# A helical minibinder against an MPN domain protein

Let us begin with the surface the binder covered. The target is an MPN domain-containing protein from Bacillota, and the site runs across two helices and the loops that follow them. Hydrophobic side chains fill its middle, while its borders are charged, mostly positively.

The target sequence: MPEDAVKFFSYLALLDQEHFDTVFLNTKNEVLGKKNIFKGSLDACVAHPREIFKEAFRMSAASIICAHNHPSGDPHPSKEDIIVGKRLHEVGRLMGVELLDFIVIGHNGRYFSFKEKEIFERRM

The starting binder, 93 residues long: SKLERVARKFEKLAQRVVRIVKRLKRRANNSDLSEAKKARIRAKADRKADQILDKILRGLDAIINLPPTEAKRRAERTFQRARRIMRQIFAGL

Backbone model:
């Protein structure tokens, strides 16, 4: 459920710098681990899938959820956020590690879930 | 097709890397080497695994945004076959 993932990542709302975190899940959707992938502005060149999928393979993860915060408090995804999220979703499909959701965390409980907004189904 | 040939090259490279990683792991596990030397051998295996994963992911990045042709779909299927190989590589670490 997106609400459970949002709650898990709510600590990101407190950060004054952009973070990109990934949680790794087994086939029962139990958490195997969590990793901060990088700090700083998200763009297509910086958000290289290698770091995410390397950890996924090491943990034998079946799926992942990615989360990213906006220190401004506005969870509306940038064009770069959309590009990165769709790219990770497609690479995950091909590599057999499903991206269940890509969540942007804002302030005051606000968030944007790519799954809820059907971003992965939209043509790039 | 050119796309499929590139994907097959990465698959074959991954197969070679799994053999290299297994050899390095056996050396580190069955040797009377110091723990420092064993750690260096394991780090080499980690670097080989990271290098091939990076090449495969860069290859996927190169084709994901191309128009949906049959050649593209066949190349994607070849990369999908490589996923079992990738799990073998990292499980050997």
């Amino acid at each position: 459920m997106p609400e459970d993932a949002v709650k898990f990542f709510s600590y990101l709302a407190l950060l004054d710098q952009e973070h990109f975190d990934t949680v790794f899940l087994n086939t029962k959707n139990e958490v195997l681990g969590k990793k901060n992938i990088f700090k700083g502005s998200l763009d297509a060149c910086v958000a290289h899938p290698r770091e995410i999928f390397k950890e996924a393979f090491r943990m034998s993860a079946a799926s992942i959820i990615c989360a990213h915060n906006h220190p401004s408090g506005d969870p509306h995804p940038s064009k770069e956020d959309i590009i990165v999220g769709k790219r990770l979703h497609e690479v995950g499909r091909l590599m057999g590690v499903e991206l269940l959701d890509f969540i942007v965390i804002g302030h005051n409980g606000r968030y944007f879930s790519f799954k809820e907004k059907e971003i992965f189904e939209r043509r790039m | 097709s050119k796309l499929e040939r590139v994907a097959r090259k990465f698959e074959k490279l991954a197969q070679r890397v799994v053999r290299i990683v297994k050899r390095l792991k056996r050396r580190a596990n069955n040797s009377d080497l110091s723990e420092a030397k064993k750690a260096r051998i394991r780090a080499k295996a980690d670097r080989k695994a990271d290098q091939i994963l990076d090449k495969i992911l860069r290859g996927l990045d190169a084709i994901i945004n191309l128009p949906p042709t049959e050649a593209k779909r066949r190349a994607e299927r070849t990369f999908q076959r490589a996923r079992r190989i990738m799990r073998q590589i990292f499980a050997g670490l």

All the structures and binding outcomes here were computed, and none was measured. Each design carried one mutation and was compared with the template, meaning the best design up to that point.

At the outset, the binder laid its second and third helices over the target's F57, L94 and M95. Around that patch, acidic binder residues paired with the target's K54, R58, R87 and R93.

## The edges of the footprint

The first design carried Q51K, and it came out about level with the template in the prediction. Binder position 51 lay on helix 2, but neither glutamine nor lysine kept a steady contact with the target. The added charge apparently had nothing to act on, and the template stayed.

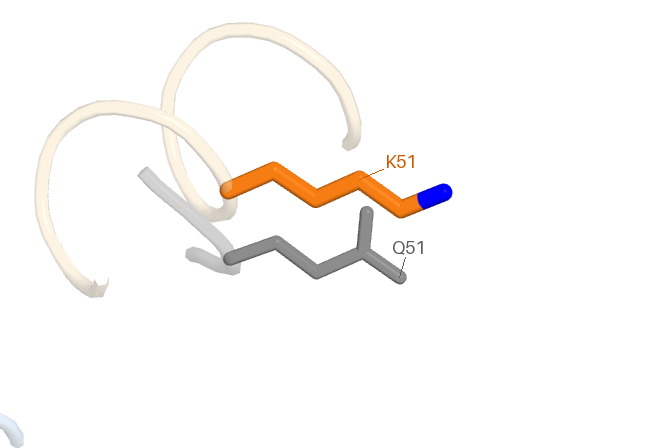
Q51K, with the old side chain in gray and the new one in orange; target residues, blue in these close-ups, are too distant to appear here. Throughout, dashed lines are the polar contacts of just the one model drawn; the text goes by what most predictions agree on, which may be fewer bonds.

L93F, at the binder's C-terminus, also left the prediction essentially unchanged. The leucine had only grazed the target's R58, and the phenylalanine found no lasting partner. A larger hydrophobic group presumably needs a surface to lie against, and it was not kept.

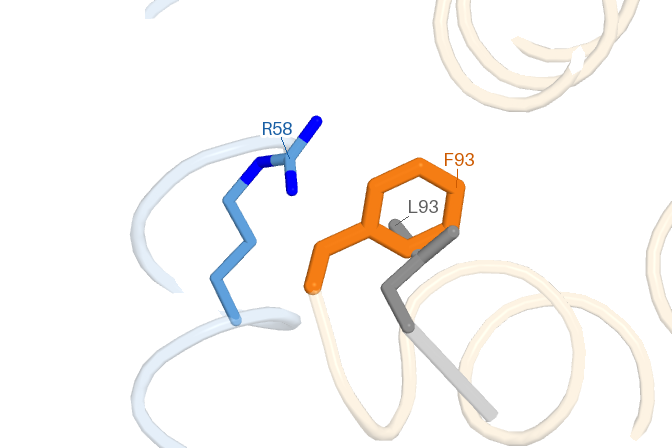
L93F beside the target's R58.

With N65F, in the loop after helix 2, the prediction was again about even. The asparagine had brushed the target's M124, whereas the ring rested against the target's R87. The binder also shifted, bringing helix 1 onto the target's R93, L94 and M95 and losing the salt bridge from its own D50 to the target's K54. Gains and losses may have cancelled, and the template was retained.

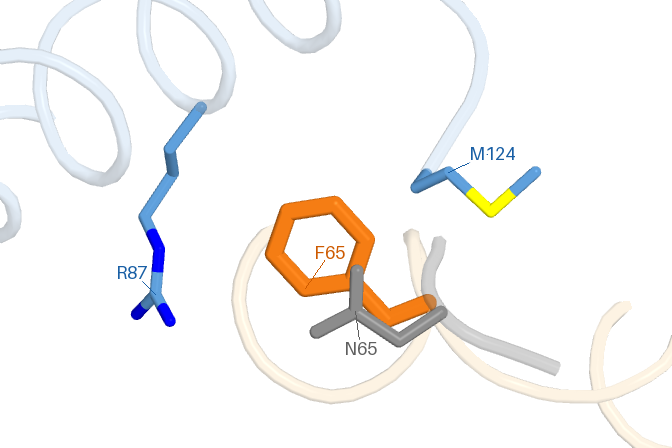
N65F with the target's R87 and M124.

## The hydrophobic patch and its neighbors

Next came M86Q on helix 3, which fell behind in the prediction. The methionine had lain against the target's F57, and the glutamine held no steady contact. An amide is a poorer partner for an aromatic ring than a greasy, flexible methionine, which may explain the result. The pose moved too, parting the binder's I56 from the target's M95, so the cost may not have been purely local.

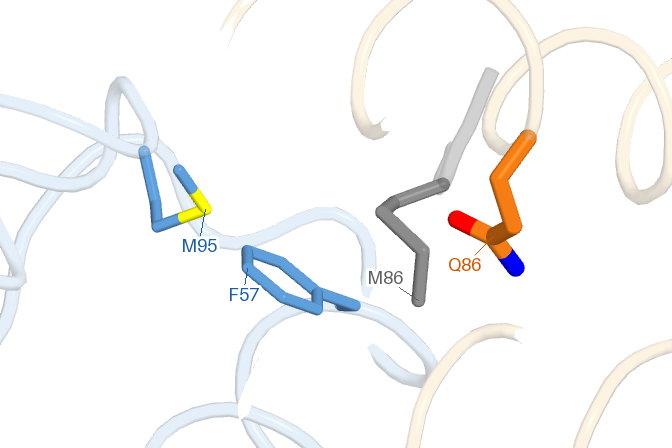
M86Q with the target's F57 and M95.

E76Q came out behind in the prediction as well. This helix 3 glutamate had mixed surroundings: it touched the target's L94 and formed a salt bridge with R93, but sat near the like charge of the target's E90. Glutamine kept the L94 contact and replaced the repulsion with a hydrogen bond to E90, while giving up the bridge. The likely reading is that the bridge was worth more than the relief.

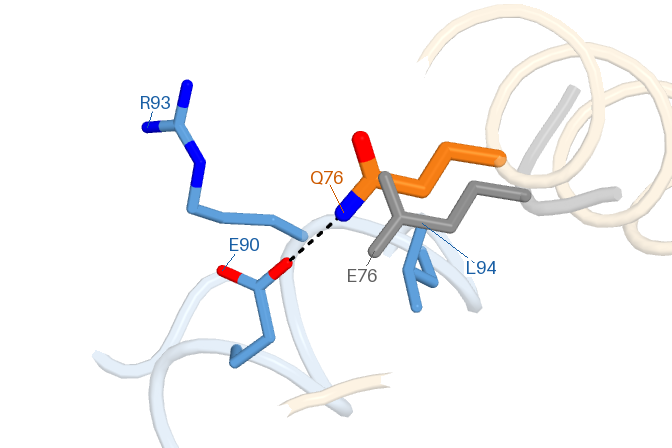
E76Q among the target's E90, R93 and L94.

The design with L57Y, on helix 2, trailed the template in the prediction. Leucine had rested on the target's R50, and tyrosine extended that contact to the target's P49 and V91. The binder's I64 reached V91 too. These added contacts do not explain the loss, though a rigid ring with a hydroxyl may have been awkward to accommodate. Leucine stayed.

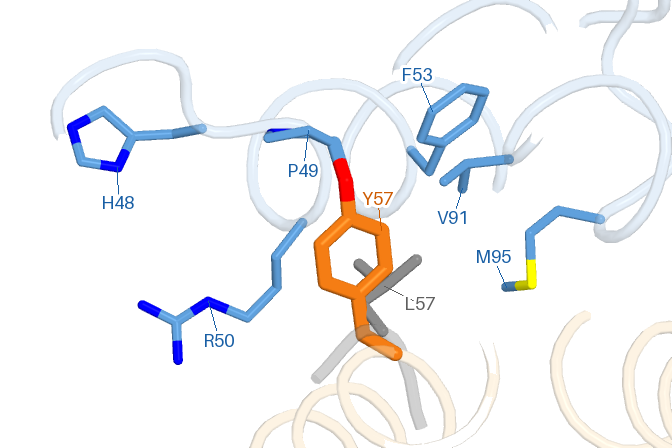
L57Y among the target's H48, P49, R50, F53, V91 and M95.

One helical turn along, L60I came out ahead in the prediction. Leucine had covered the target's L94 and M95, and isoleucine held both while also reaching V91. The two side chains are equal in size, so branching nearer the backbone probably suited the shape of this surface. The surroundings adjusted: the binder's L57 met the target's M95 and its D54 paired with the target's K54, while its D46 let go of R58 and its M86 left F57. This design became the template.

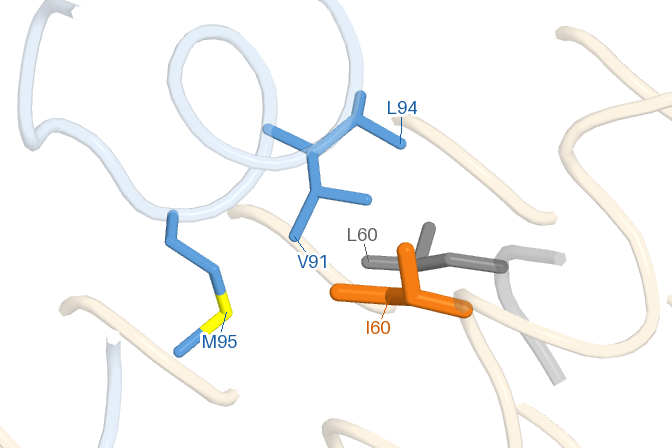
L60I against the target's V91, L94 and M95.

## The charged borders and the loops beside them

On that template, N65D made no real difference to the prediction. The asparagine had hardly reached the target's R87, and aspartate formed a salt bridge with it. However, exposed ion pairs compete with water and often add little, and the binder's I60 and I64 lost contact with the target's V91 and L94, respectively. As with phenylalanine here, a new contact brought no net gain, and asparagine remained.

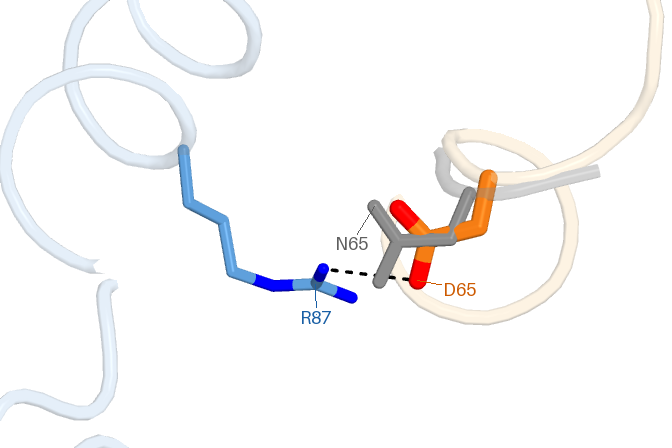
N65D beside the target's R87.

A91I, near the end of helix 3, finished about even in the prediction. Alanine had no steady partner, and isoleucine merely skimmed the target's S60, a small polar loop residue with little to offer a hydrophobic group. Some packing by the binder's L57, I60 and I64 slipped as well. The mutation was left out.

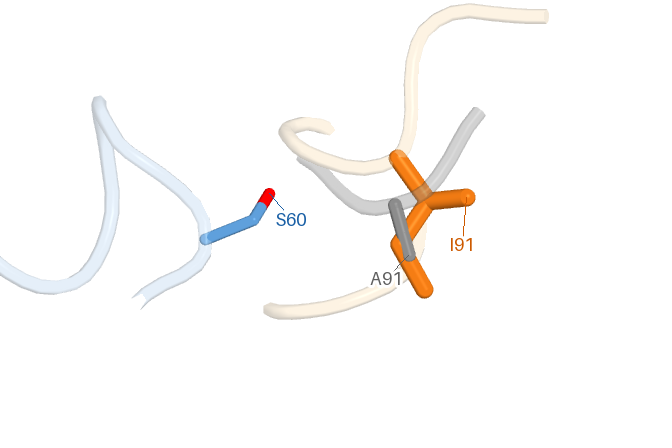
A91I near the target's S60.

Back on helix 2, D50S moved ahead of the template in the prediction. The aspartate had formed salt bridges with the target's K54 and R58, and serine made just a hydrogen bond to K54. Why might that help? The binder's D46, a turn away, recovered its bridge to R58, and its M86 returned to the target's F57. Perhaps the neighboring aspartates had been competing for the same basic patch, and a small neutral residue let D46 serve it better. The template now carried D50S+L60I.

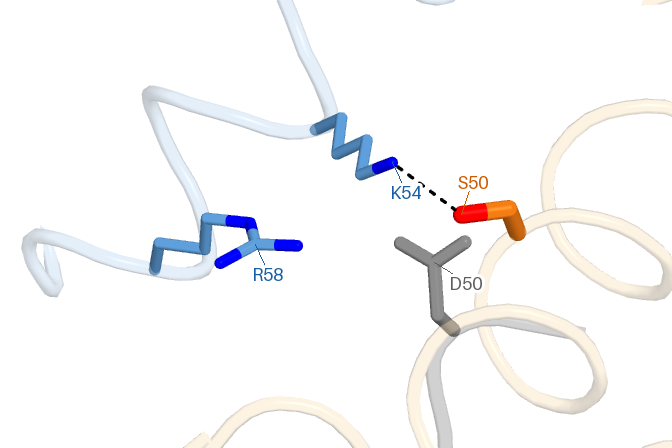
D50S with the target's K54 and R58.

E76R came out far behind in the prediction. Arginine still touched the target's L94, but the salt bridge to the target's R93 became an encounter between positive charges. The binder's Q80 also came away from L94. Recall that removing this charge had been costly, and reversing it was now more so. Together, the results suggest that R93 mattered more to this position than the target's E90 did.

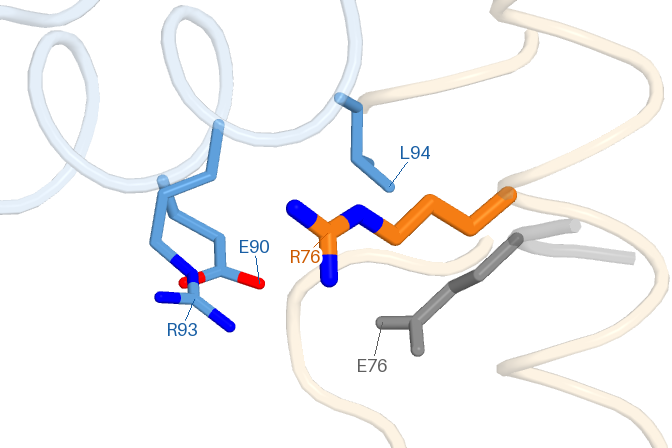
E76R among the target's E90, R93 and L94.

Further along helix 3, R83T landed behind the template in the prediction. The arginine had leaned on the target's M95, and threonine made no steady contact. The binder changed pose, with helix 1 moving onto the target's R93, L94 and M95, while the binder's D46 and E76 lost their bridges to R58 and R93. That rearrangement may account for the setback.

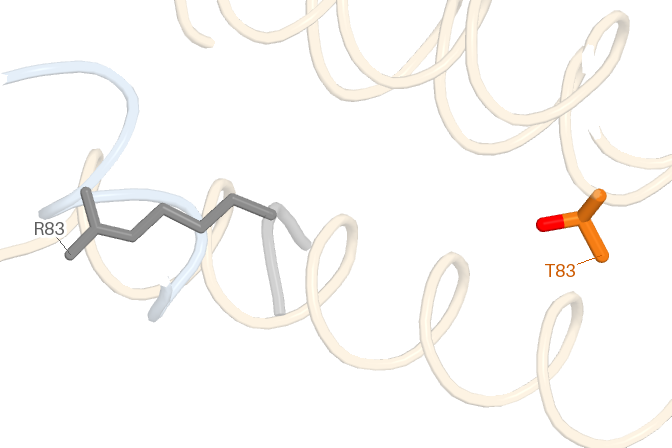
R83T, with the old binder laid onto the new pose and no target residue near enough to draw.

R83G, at the same position, came out ahead in the prediction. Where arginine had packed against the target's M95, glycine only lightly touched M95 and F57, and the other contacts held. So the loss of arginine alone could hardly explain the threonine result. Having no side chain may have let the helix settle against the target, whereas threonine, branched next to the backbone, may have got in the way. That is tentative, since glycine usually destabilizes helices. The template became D50S+L60I+R83G.

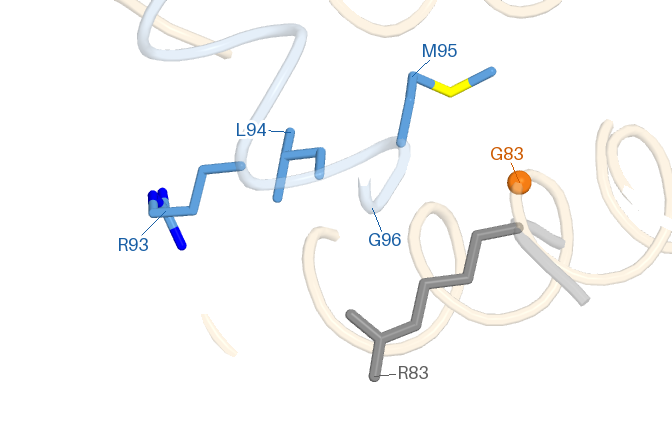
R83G facing the target's R93, L94, M95 and G96.

## The scaffold and the face over the target's R50, K54 and F57

R16K, on helix 1, neither gained nor lost ground in the prediction. Both side chains were positive and neither engaged the target steadily, so there was little reason for a difference. Arginine was kept.

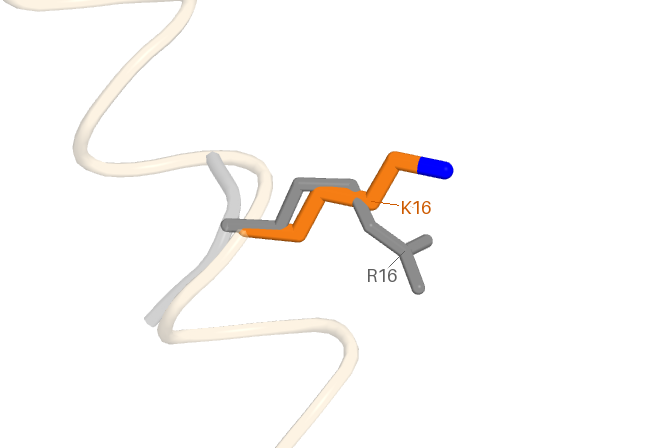
R16K, with no target residue close enough to show.

The prediction put F90N behind the template. This helix 3 phenylalanine had spread across the target's K54, F57 and R58, and asparagine offered only a hydrogen bond to the target's S60. The binder's D46 also lost its bridges to K54 and R58. Lysine and arginine have long hydrocarbon stems, which together with F57 probably made a good bed for a ring. A short amide could not cover it.

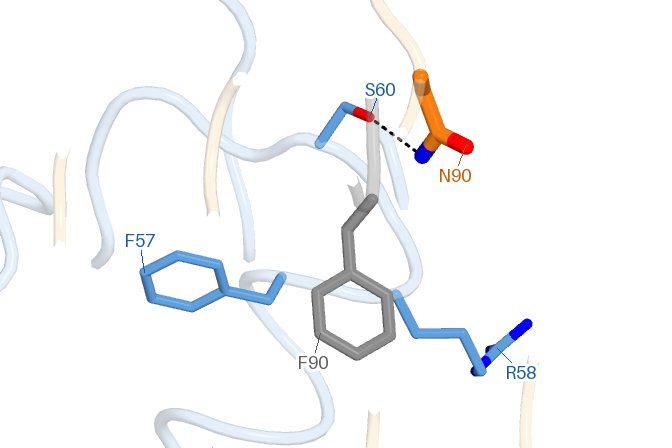
F90N with the target's F57, R58 and S60, the old binder laid onto the new pose.

On helix 2, L53Q came out behind in the prediction. Leucine had packed along the target's R50 and K54. Glutamine kept the K54 contact and formed a hydrogen bond to the backbone of R50, but that apparently did not repay the lost hydrophobic packing and the cost of taking an amide out of water. The template stood.

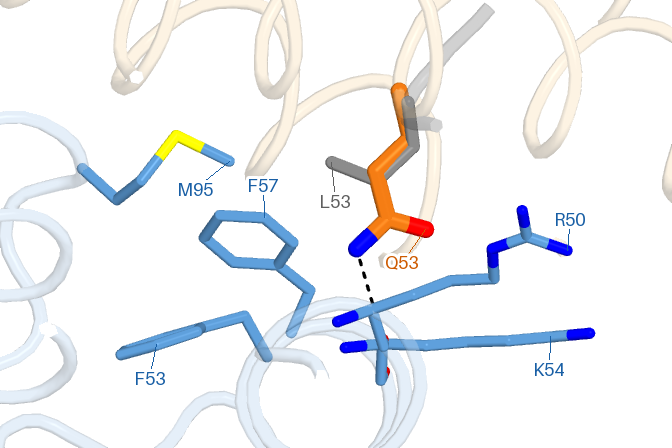
L53Q among the target's R50, F53, K54, F57 and M95.

N30E, in the loop after helix 1, fell far behind in the prediction. Neither residue had a steady target contact, so local interface chemistry does not explain it. The pose shifted, drawing helix 1 onto the target's R93, L94 and M95 and pulling the binder's L53 and D54 off the target's R50. Asparagine often helps terminate a helix, so the mutation may have disturbed the binder's own shape, but that is conjecture.

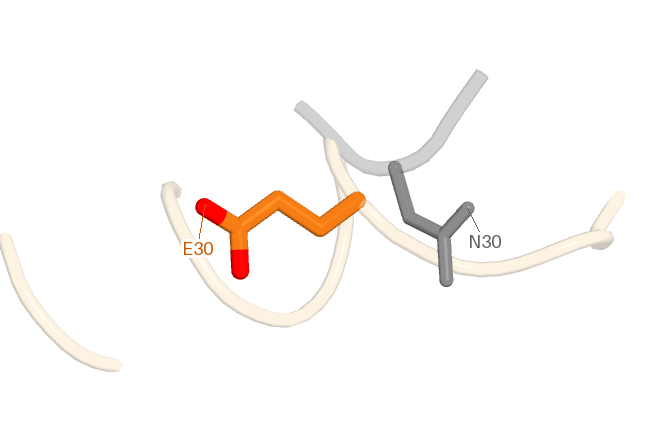
N30E, with the old binder laid onto the new pose and no target residue in range.

Then came L53D, which ended far behind the template in the prediction. You might expect an acid to suit the target's R50 and K54, yet aspartate formed no salt bridge. It touched K54 and gave up leucine's packing on R50, while the binder's D46 and S50 lost their polar links to K54. Most likely a charge had been partly buried without a partner.

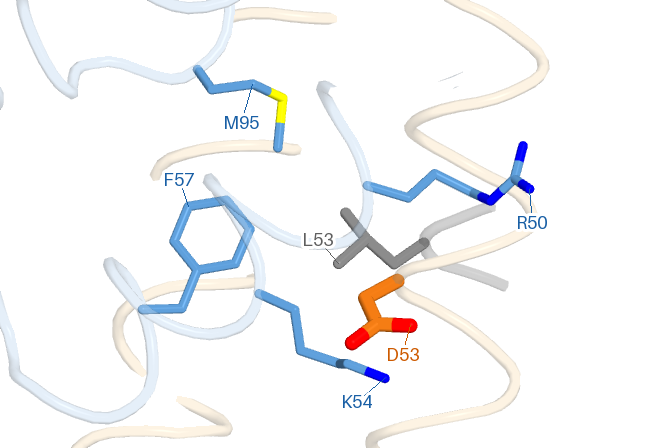
L53D among the target's R50, K54, F57 and M95.

The opposite charge, L53R, also came out far behind in the prediction. Arginine lay against the target's K54 and F57 instead of R50 and K54, putting a positive charge on an already basic surface. The binder's D46 lost its salt bridges, and its S50 lost the hydrogen bond to K54. With an amide, an acid and a base all behind, leucine's hydrophobic packing seems to have been what this position needed.

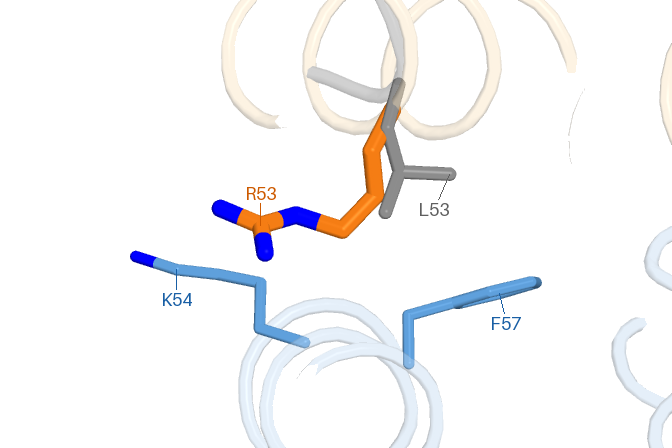
L53R with the target's K54 and F57, the old binder laid onto the new pose.

## The interface as a whole

The best design was D50S+L60I+R83G. It came out far ahead of the starting binder in the prediction, with a confidently modelled interface.

Its sequence: SKLERVARKFEKLAQRVVRIVKRLKRRANNSDLSEAKKARIRAKADRKASQILDKILRGIDAIINLPPTEAKRRAERTFQRAGRIMRQIFAGL

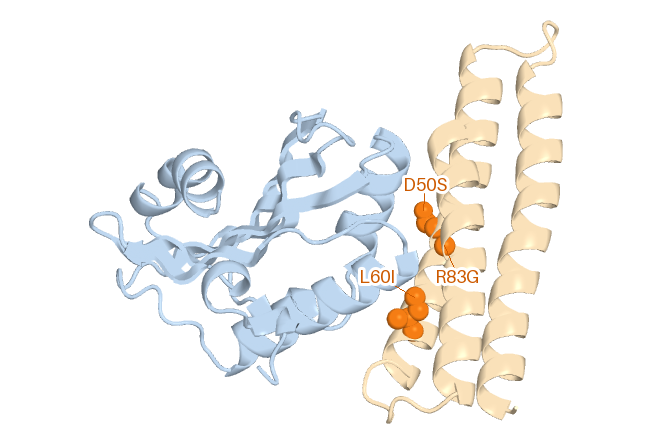
The final complex, with the target in pale blue, the binder in pale orange and the side chains that differ from the start as orange spheres.

So what does this target want? The predictions favor a hydrophobic center: binder L53 along the target's R50 and K54, L57 and I60 toward the target's M95 and its neighbors, M86 on the target's F57, and aromatic F90 across the target's K54, F57 and R58. Shape appeared to matter, with isoleucine preferred to leucine at binder position 60, leucine to tyrosine at 57, and glycine to arginine or threonine at 83.

At the borders, the predictions favor selectively placed acids. Binder E76 should keep its charge opposite the target's R93, while D46 serves the target's K54 and R58 with a small neutral serine beside it at 50. The binder's D61 paired with the target's R87, although it was never varied.

The predictions argue against polar replacements at binder positions 53, 86 and 90, especially either charge at 53, and against a positive charge at 76. Extra bulk or charge at the fringe brought no predicted benefit. Even away from the target, they favor leaving the binder's N30 alone.